Editing a nanobody against a TrmB N-terminal domain

A phenylalanine set among leucines on a helical surface is the landmark of this site. The target is a TrmB N-terminal domain-containing transcription regulator from Natrialbaceae, and the binder is a nanobody. All structures and binding effects here are predictions, not measurements, and may be mistaken.

Target sequence: MLSETQQRSPTEIDPLPPELESSQGKLVYLFLESTGGATVTDLHRSLGMQKMAILSVLEALSAQGLVERTGTEYAPVAAN

Starting nanobody: DVQLVESGGGVVQPGGSLRLSCVASGYISSRVIYGWYRQAPGKEREKVAHIDNTGKTGYADSAKGRFTISRDESKNTVYLQMNSLRPEDTAAYYCRALDLGYIELYWGQGTLVTVSS

Co-folded model of the target and the binder:
């Protein structure tokens, strides 16, 4: 069965930003949003992704305005 | 199929307490980040708290010192203890699970919390 078992909330407020197309990008973004921020080392340990892949994804997310860096930590761009 | 079922919402006076529960069932891995989110009428959904697969927790500024997230792995249950409730805490509260093993995101249906005198 190819259907994903993903369930959407009955509320339509939380879908991934439409610019976010790769599954690695989705995973990293969701992890950062879930935890409020993480270092590359945290992402490596938690996701099992190689650090170079994590950096590439973070660069792409930053270029899209979805993630910002403070020191060694990356976090989703917060709404004021 | 994974299902998250919230309970424990209700009507409470300011200063009161509630404990929300979220029970996860179905094919869920041992590596899950659970979160509680809320949405008040006319406002954006916001994260309230999370607990990651190592037990590390974090809180929104609005929840720090008043709310506590915890989990009971033996029951596949995540809790949000809410103390010193204020009218501003009135919202629908949603449980979310990010399953790092299966790379899946699940939402509960929500439970309503109303804080009013």

Numbering runs sequentially along each chain, without an antibody scheme. Each round edits the nanobody and compares the result with the incumbent, the best design so far.

Q: Comment on whether Tyr106Trp, in CDR3, favours or disfavours binding.

A: It is predicted to do neither. Tyrosine has no lasting contact, while the larger tryptophan rests on target Arg8, and binder Arg31 gains a hydrogen bond to target Leu47's backbone. These additions bring no clear benefit, and Tyr106 stays.

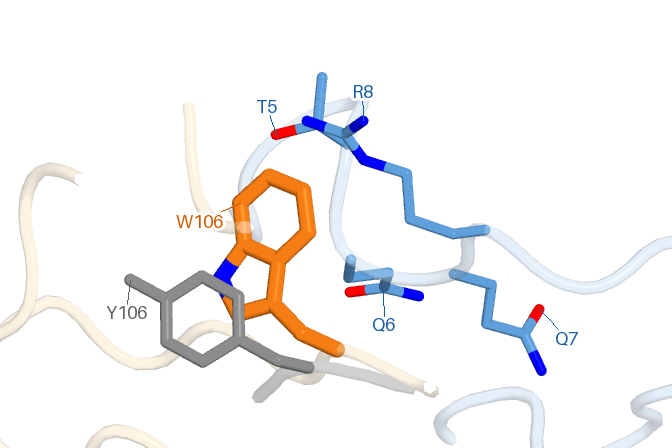
Tyr106Trp beside target Thr5, Gln6, Gln7 and Arg8, with the old side chain gray, the new one orange and target residues blue. In every panel, a dashed line is a polar contact in that particular model; the text counts only contacts that most of the models share.

Q: Explain briefly how Ile33Glu, in CDR1, changes binding.

A: It severely erodes predicted binding. Isoleucine lies against target Phe31 and Ser34, whereas the glutamate variant cannot be placed reliably on the target. A charge beside that aromatic ring is probably costly, and the edit is dropped.

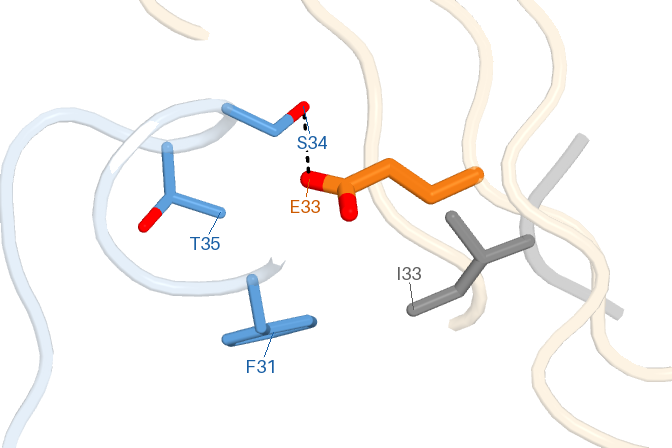
Ile33Glu with target Phe31, Ser34 and Thr35.

Q: Is the CDR3 variant Gly101Asp predicted to bind less well than the incumbent?

A: No; much better binding is predicted. Neither residue holds a contact with the target, but binder Ile103 now also leans on target Lys26. Replacing flexible glycine may steady the loop, though that is an inference. This variant becomes the incumbent.

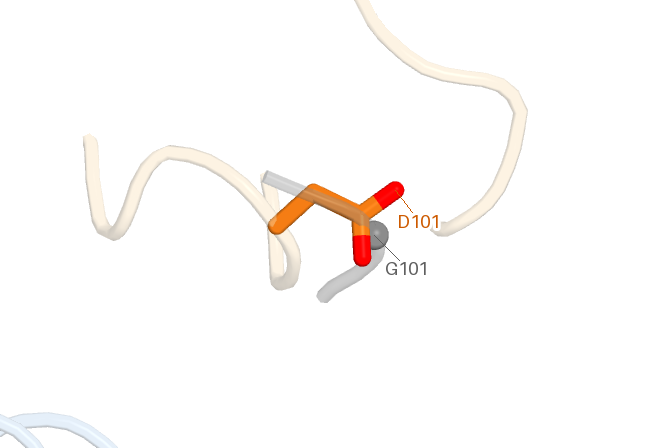
Gly101Asp, with no target residue close enough to draw.

Q: Does Arg31Asn, in CDR1, favour or disfavour binding?

A: Neither, by prediction. Arginine only grazes target Ser46 and Leu47, and the shorter asparagine makes no stable contact. Binder Thr54 also leaves target Ser46, and binder Lys56 loses its salt bridge to target Asp42, apparently at little cost. Arg31 stays.

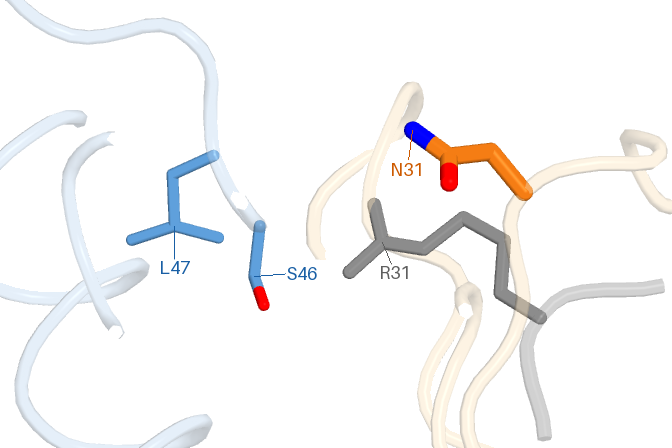
Arg31Asn near target Ser46 and Leu47.

Q: How does Glu104Phe, in CDR3, change binding?

A: It erodes modelled binding. The nanobody shifts on the target, but neither side chain makes a lasting contact, so the contacts do not explain the loss. The incumbent stands.

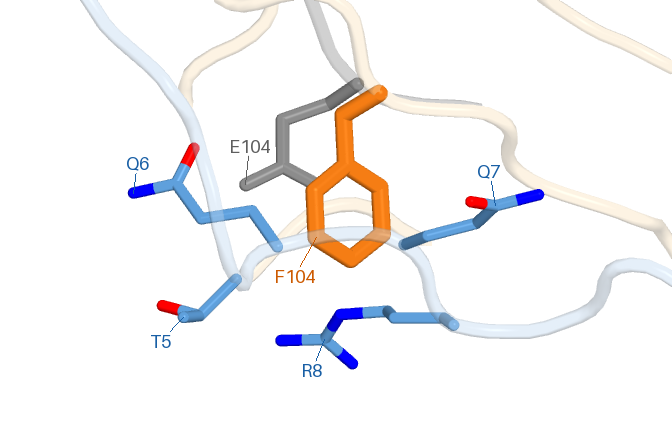
Glu104Phe near target Thr5, Gln6, Gln7 and Arg8, with the old binder laid onto the new pose.

Q: Is the CDR3 variant Leu100Gln expected to bind less well than the incumbent?

A: Yes, much weaker binding is expected. Leucine sits against target Leu27 and Leu47. Glutamine keeps both neighbours and adds a hydrogen bond to target Ser46's backbone, which probably cannot repay the cost of shielding a polar amide from water. Leu100 stays.

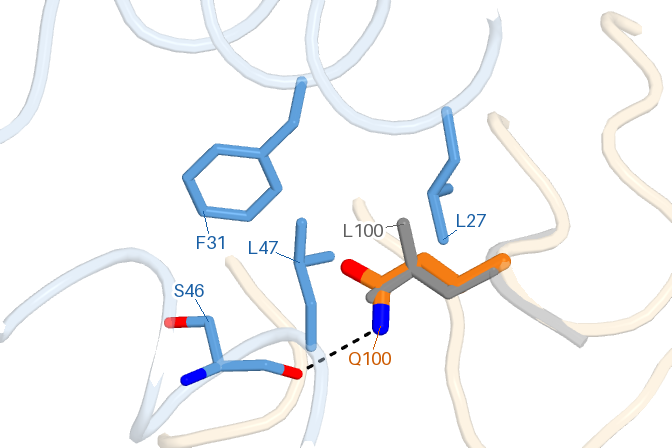
Leu100Gln among target Leu27, Phe31, Ser46 and Leu47, with the old binder overlaid on the new pose.

Q: Comment on whether Ile103Leu, in CDR3, favours or disfavours binding.

A: It is predicted to disfavour binding. Isoleucine spans target Ser23, Lys26 and Leu27, while leucine keeps only Leu27 as the pose moves. The two are isomers, so the position of the branch seems to matter. Ile103 is retained.

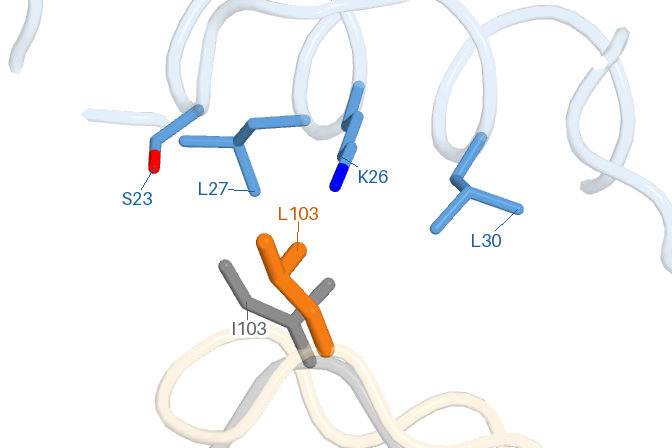
Ile103Leu beside target Ser23, Lys26, Leu27 and Leu30, with the old binder laid onto the new pose.

Q: Explain how Asp52Pro, in CDR2, changes binding.

A: It sharply erodes computed binding. Aspartate merely brushes target Phe31 and Ser46, and proline has no steady partner. The pose shifts, binder Asn53 and Thr54 let go of target Ser46, and binder Lys56 parts from target Asp42. Proline's rigid backbone may distort the loop, and the edit is discarded.

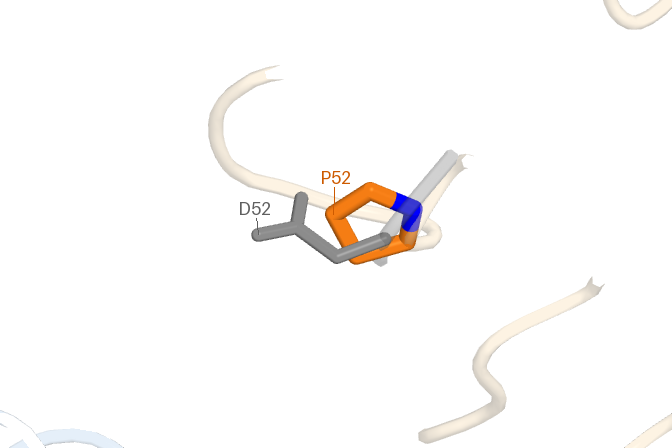
Asp52Pro, with the old binder overlaid on the new pose and no target residue near enough to draw.

Q: Is the CDR2 variant His50Gln predicted to bind less well than the incumbent?

A: Yes, weaker binding is predicted. Histidine rests on target Thr35. Glutamine touches Ser34 as well and hydrogen-bonds to Thr35's backbone, while binder Lys47 gains contacts with target Glu33 and Ser34 in a shifted pose. These gains leave the decline unexplained. His50 stays.

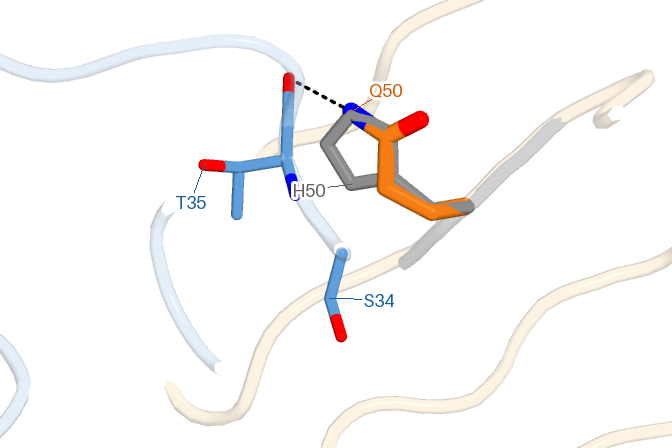
His50Gln with target Ser34 and Thr35.

Q: Does Thr54His, in CDR2, favour or disfavour binding?

A: It is modelled as doing neither. Both residues lie against target Ser46. Histidine adds a hydrogen bond to target Arg45's backbone, but the salt bridge from binder Lys56 to target Asp42 disappears. Gain and loss may cancel, and Thr54 stays.

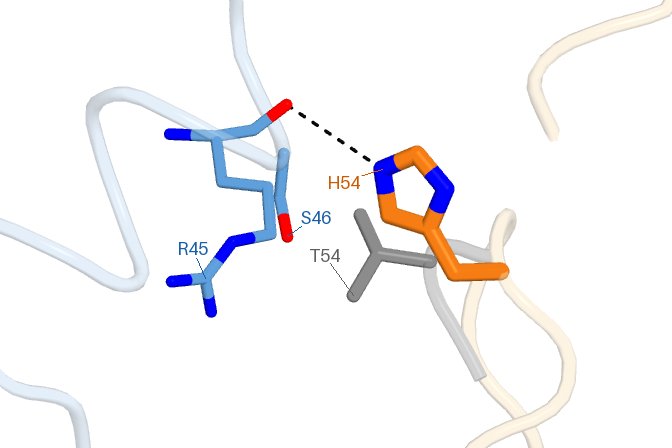
Thr54His beside target Arg45 and Ser46.

Q: What does Leu98Lys, in CDR3, do to binding?

A: It greatly erodes predicted binding. Leucine meets target Leu30, and with lysine no dependable pose emerges. A charged side chain is probably a poor partner for this oily spot. The incumbent stands.

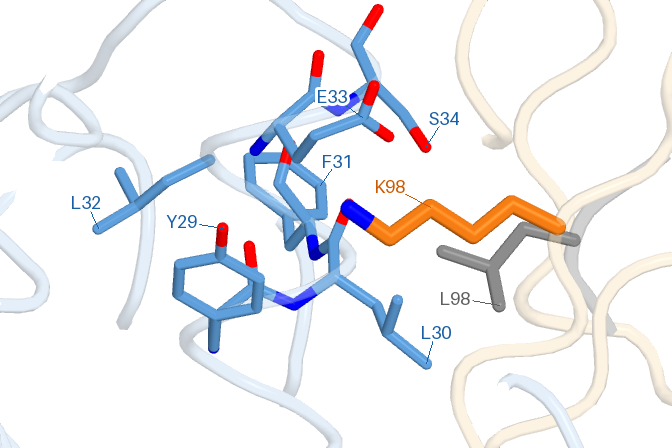
Leu98Lys by target Tyr29 through Ser34, with the variant laid onto the earlier design's pose.

Q: Is the CDR3 variant Tyr102Thr expected to bind less well than the incumbent?

A: No, comparable binding is expected. The pose moves, but neither residue engages the target consistently, which suggests the tyrosine ring is dispensable. The edit is not kept.

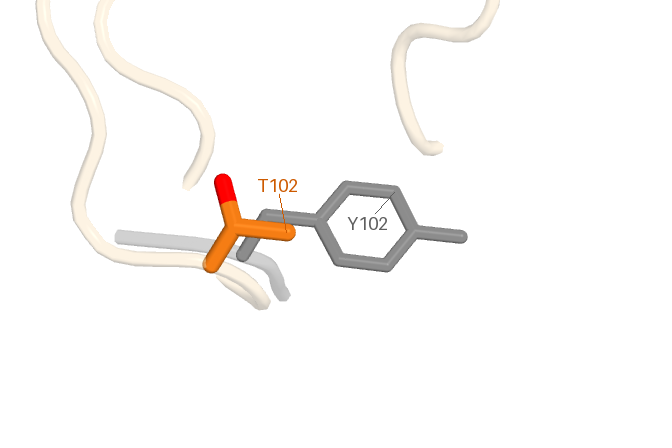
Tyr102Thr, with the old binder overlaid on the new pose and no target residue in drawing range.

Q: Comment on whether Tyr102Leu, at the same position, favours or disfavours binding.

A: It is predicted to do neither. Like tyrosine, leucine finds no lasting partner, so its hydrophobic surface presumably has nothing on the target to cover. The incumbent is unchanged.

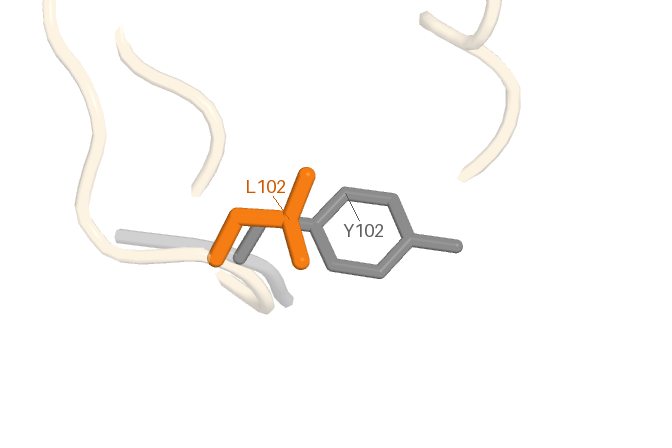
Tyr102Leu, with the old binder laid onto the new pose and no target residue close enough to draw.

Q: Explain briefly how Glu104Arg, in CDR3, changes binding.

A: It leaves computed binding about as is. The pose shifts, and neither residue settles against the target. Since reversing the charge is tolerated and phenylalanine is not, this position may simply prefer a water-friendly side chain. Glu104 stays.

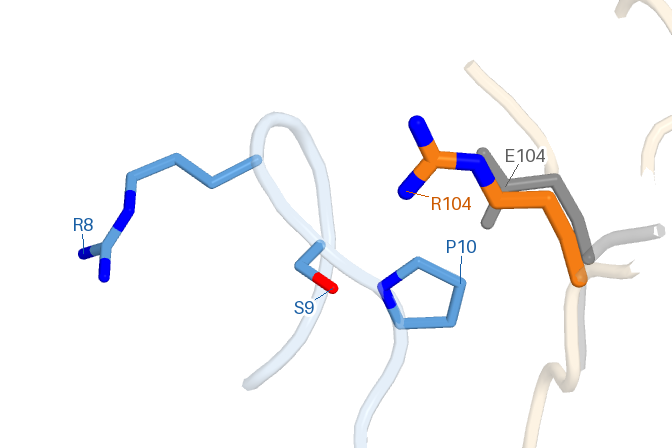
Glu104Arg near target Arg8, Ser9 and Pro10, with the old binder overlaid on the new pose.

Q: Is the CDR3 variant Leu100Val predicted to bind less well than the incumbent?

A: No, comparable binding is predicted. Valine still reaches target Leu27 and Leu47, although the pose adjusts and binder Ile33 leaves target Ser34. Staying nonpolar appears to matter more here than exact size. Leu100 remains.

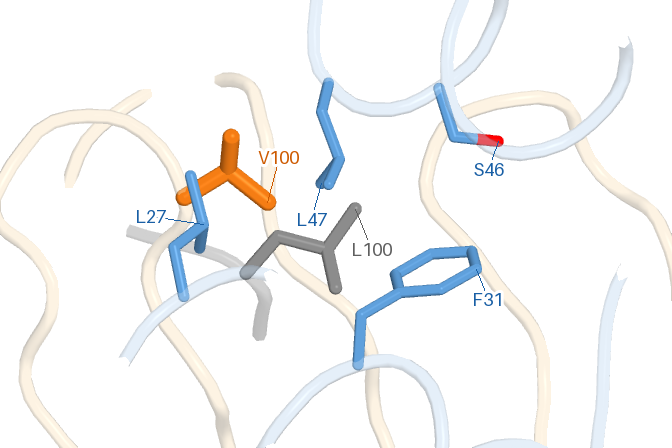
Leu100Val among target Leu27, Phe31, Ser46 and Leu47.

Q: Does Tyr102His, in CDR3, favour or disfavour binding?

A: It favours predicted binding. Histidine, like tyrosine, threonine and leucine here, has no steady contact with the target, so the contacts offer no reason for the gain. The edit joins Gly101Asp in the new incumbent.

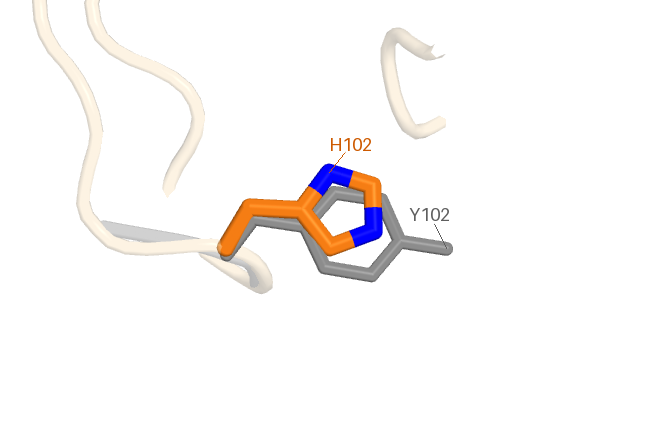
Tyr102His, with the old binder laid onto the new pose and no target residue near enough to draw.

Q: How does Leu100Lys, in CDR3, change binding?

A: It badly erodes modelled binding. Lysine keeps leucine's contacts with target Leu27 and Leu47, adds Phe31, and hydrogen-bonds to Ser46's backbone. Binder Asn53 loses its own bond to that backbone, while binder Lys47 gains one to target Thr35's. As with glutamine, a polar tip seems ill suited to these hydrophobic surroundings. Leu100 stays.

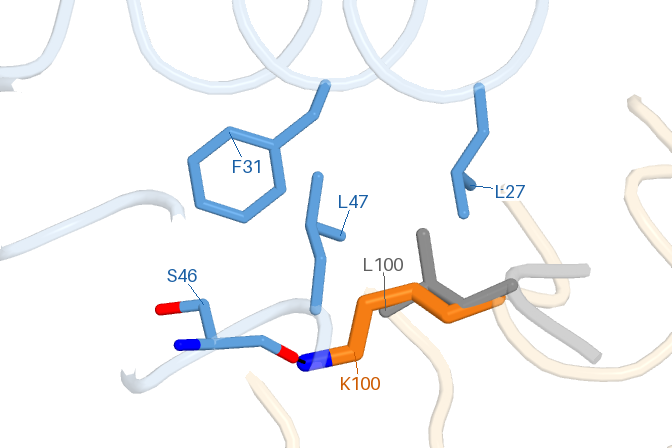
Leu100Lys among target Leu27, Phe31, Ser46 and Leu47.

Q: Is the CDR1 variant Ile33Val expected to bind less well than the incumbent?

A: No; better binding is expected. Valine keeps isoleucine's contact with target Phe31 but gives up Ser34, and in the shifted pose binder Asn53 settles against target Ser46. A smaller side chain that, unlike glutamate, stays nonpolar may allow a snugger fit. The edit is carried forward.

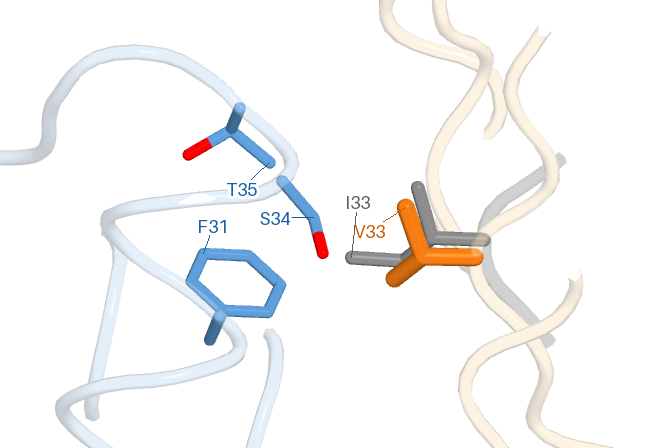
Ile33Val with target Phe31, Ser34 and Thr35.

The best design overall is Ile33Val/Gly101Asp/Tyr102His, predicted to bind far better than the starting nanobody, with a confidently modelled interface.

Final nanobody: DVQLVESGGGVVQPGGSLRLSCVASGYISSRVVYGWYRQAPGKEREKVAHIDNTGKTGYADSAKGRFTISRDESKNTVYLQMNSLRPEDTAAYYCRALDLDHIELYWGQGTLVTVSS

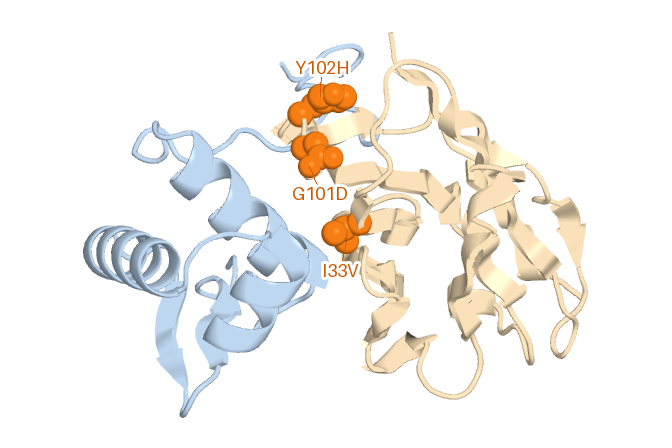
The final complex, with the target pale blue, the binder pale orange and side chains that differ from the start as orange spheres.

For this target, the predictions favour branched, nonpolar side chains over its hydrophobic patch. On the binder, that means valine at 33 against target Phe31, leucine at 98 against target Leu30, leucine or valine at 100 against target Leu27 and Leu47, and isoleucine at 103 across target Ser23, Lys26 and Leu27.

Polar contacts surround this core. Binder Arg96 pairs with target Glu33 and hydrogen-bonds to Ser34, though no edit tests its importance. Binder Arg31 and Asn53 bond to target Ser46's backbone, and the salt bridge from binder Lys56 to target Asp42 appears dispensable. The predictions also favour keeping binder His50 and Asp52, and placing aspartate at 101 and histidine at 102, although these last two have no steady target contact.

They argue against charge at binder positions 33, 98 and 100, glutamine at 50 or 100, proline at 52, leucine at 103 and phenylalanine at 104. An extra hydrogen bond, in these models, does not make up for putting a polar side chain where the target offers leucines.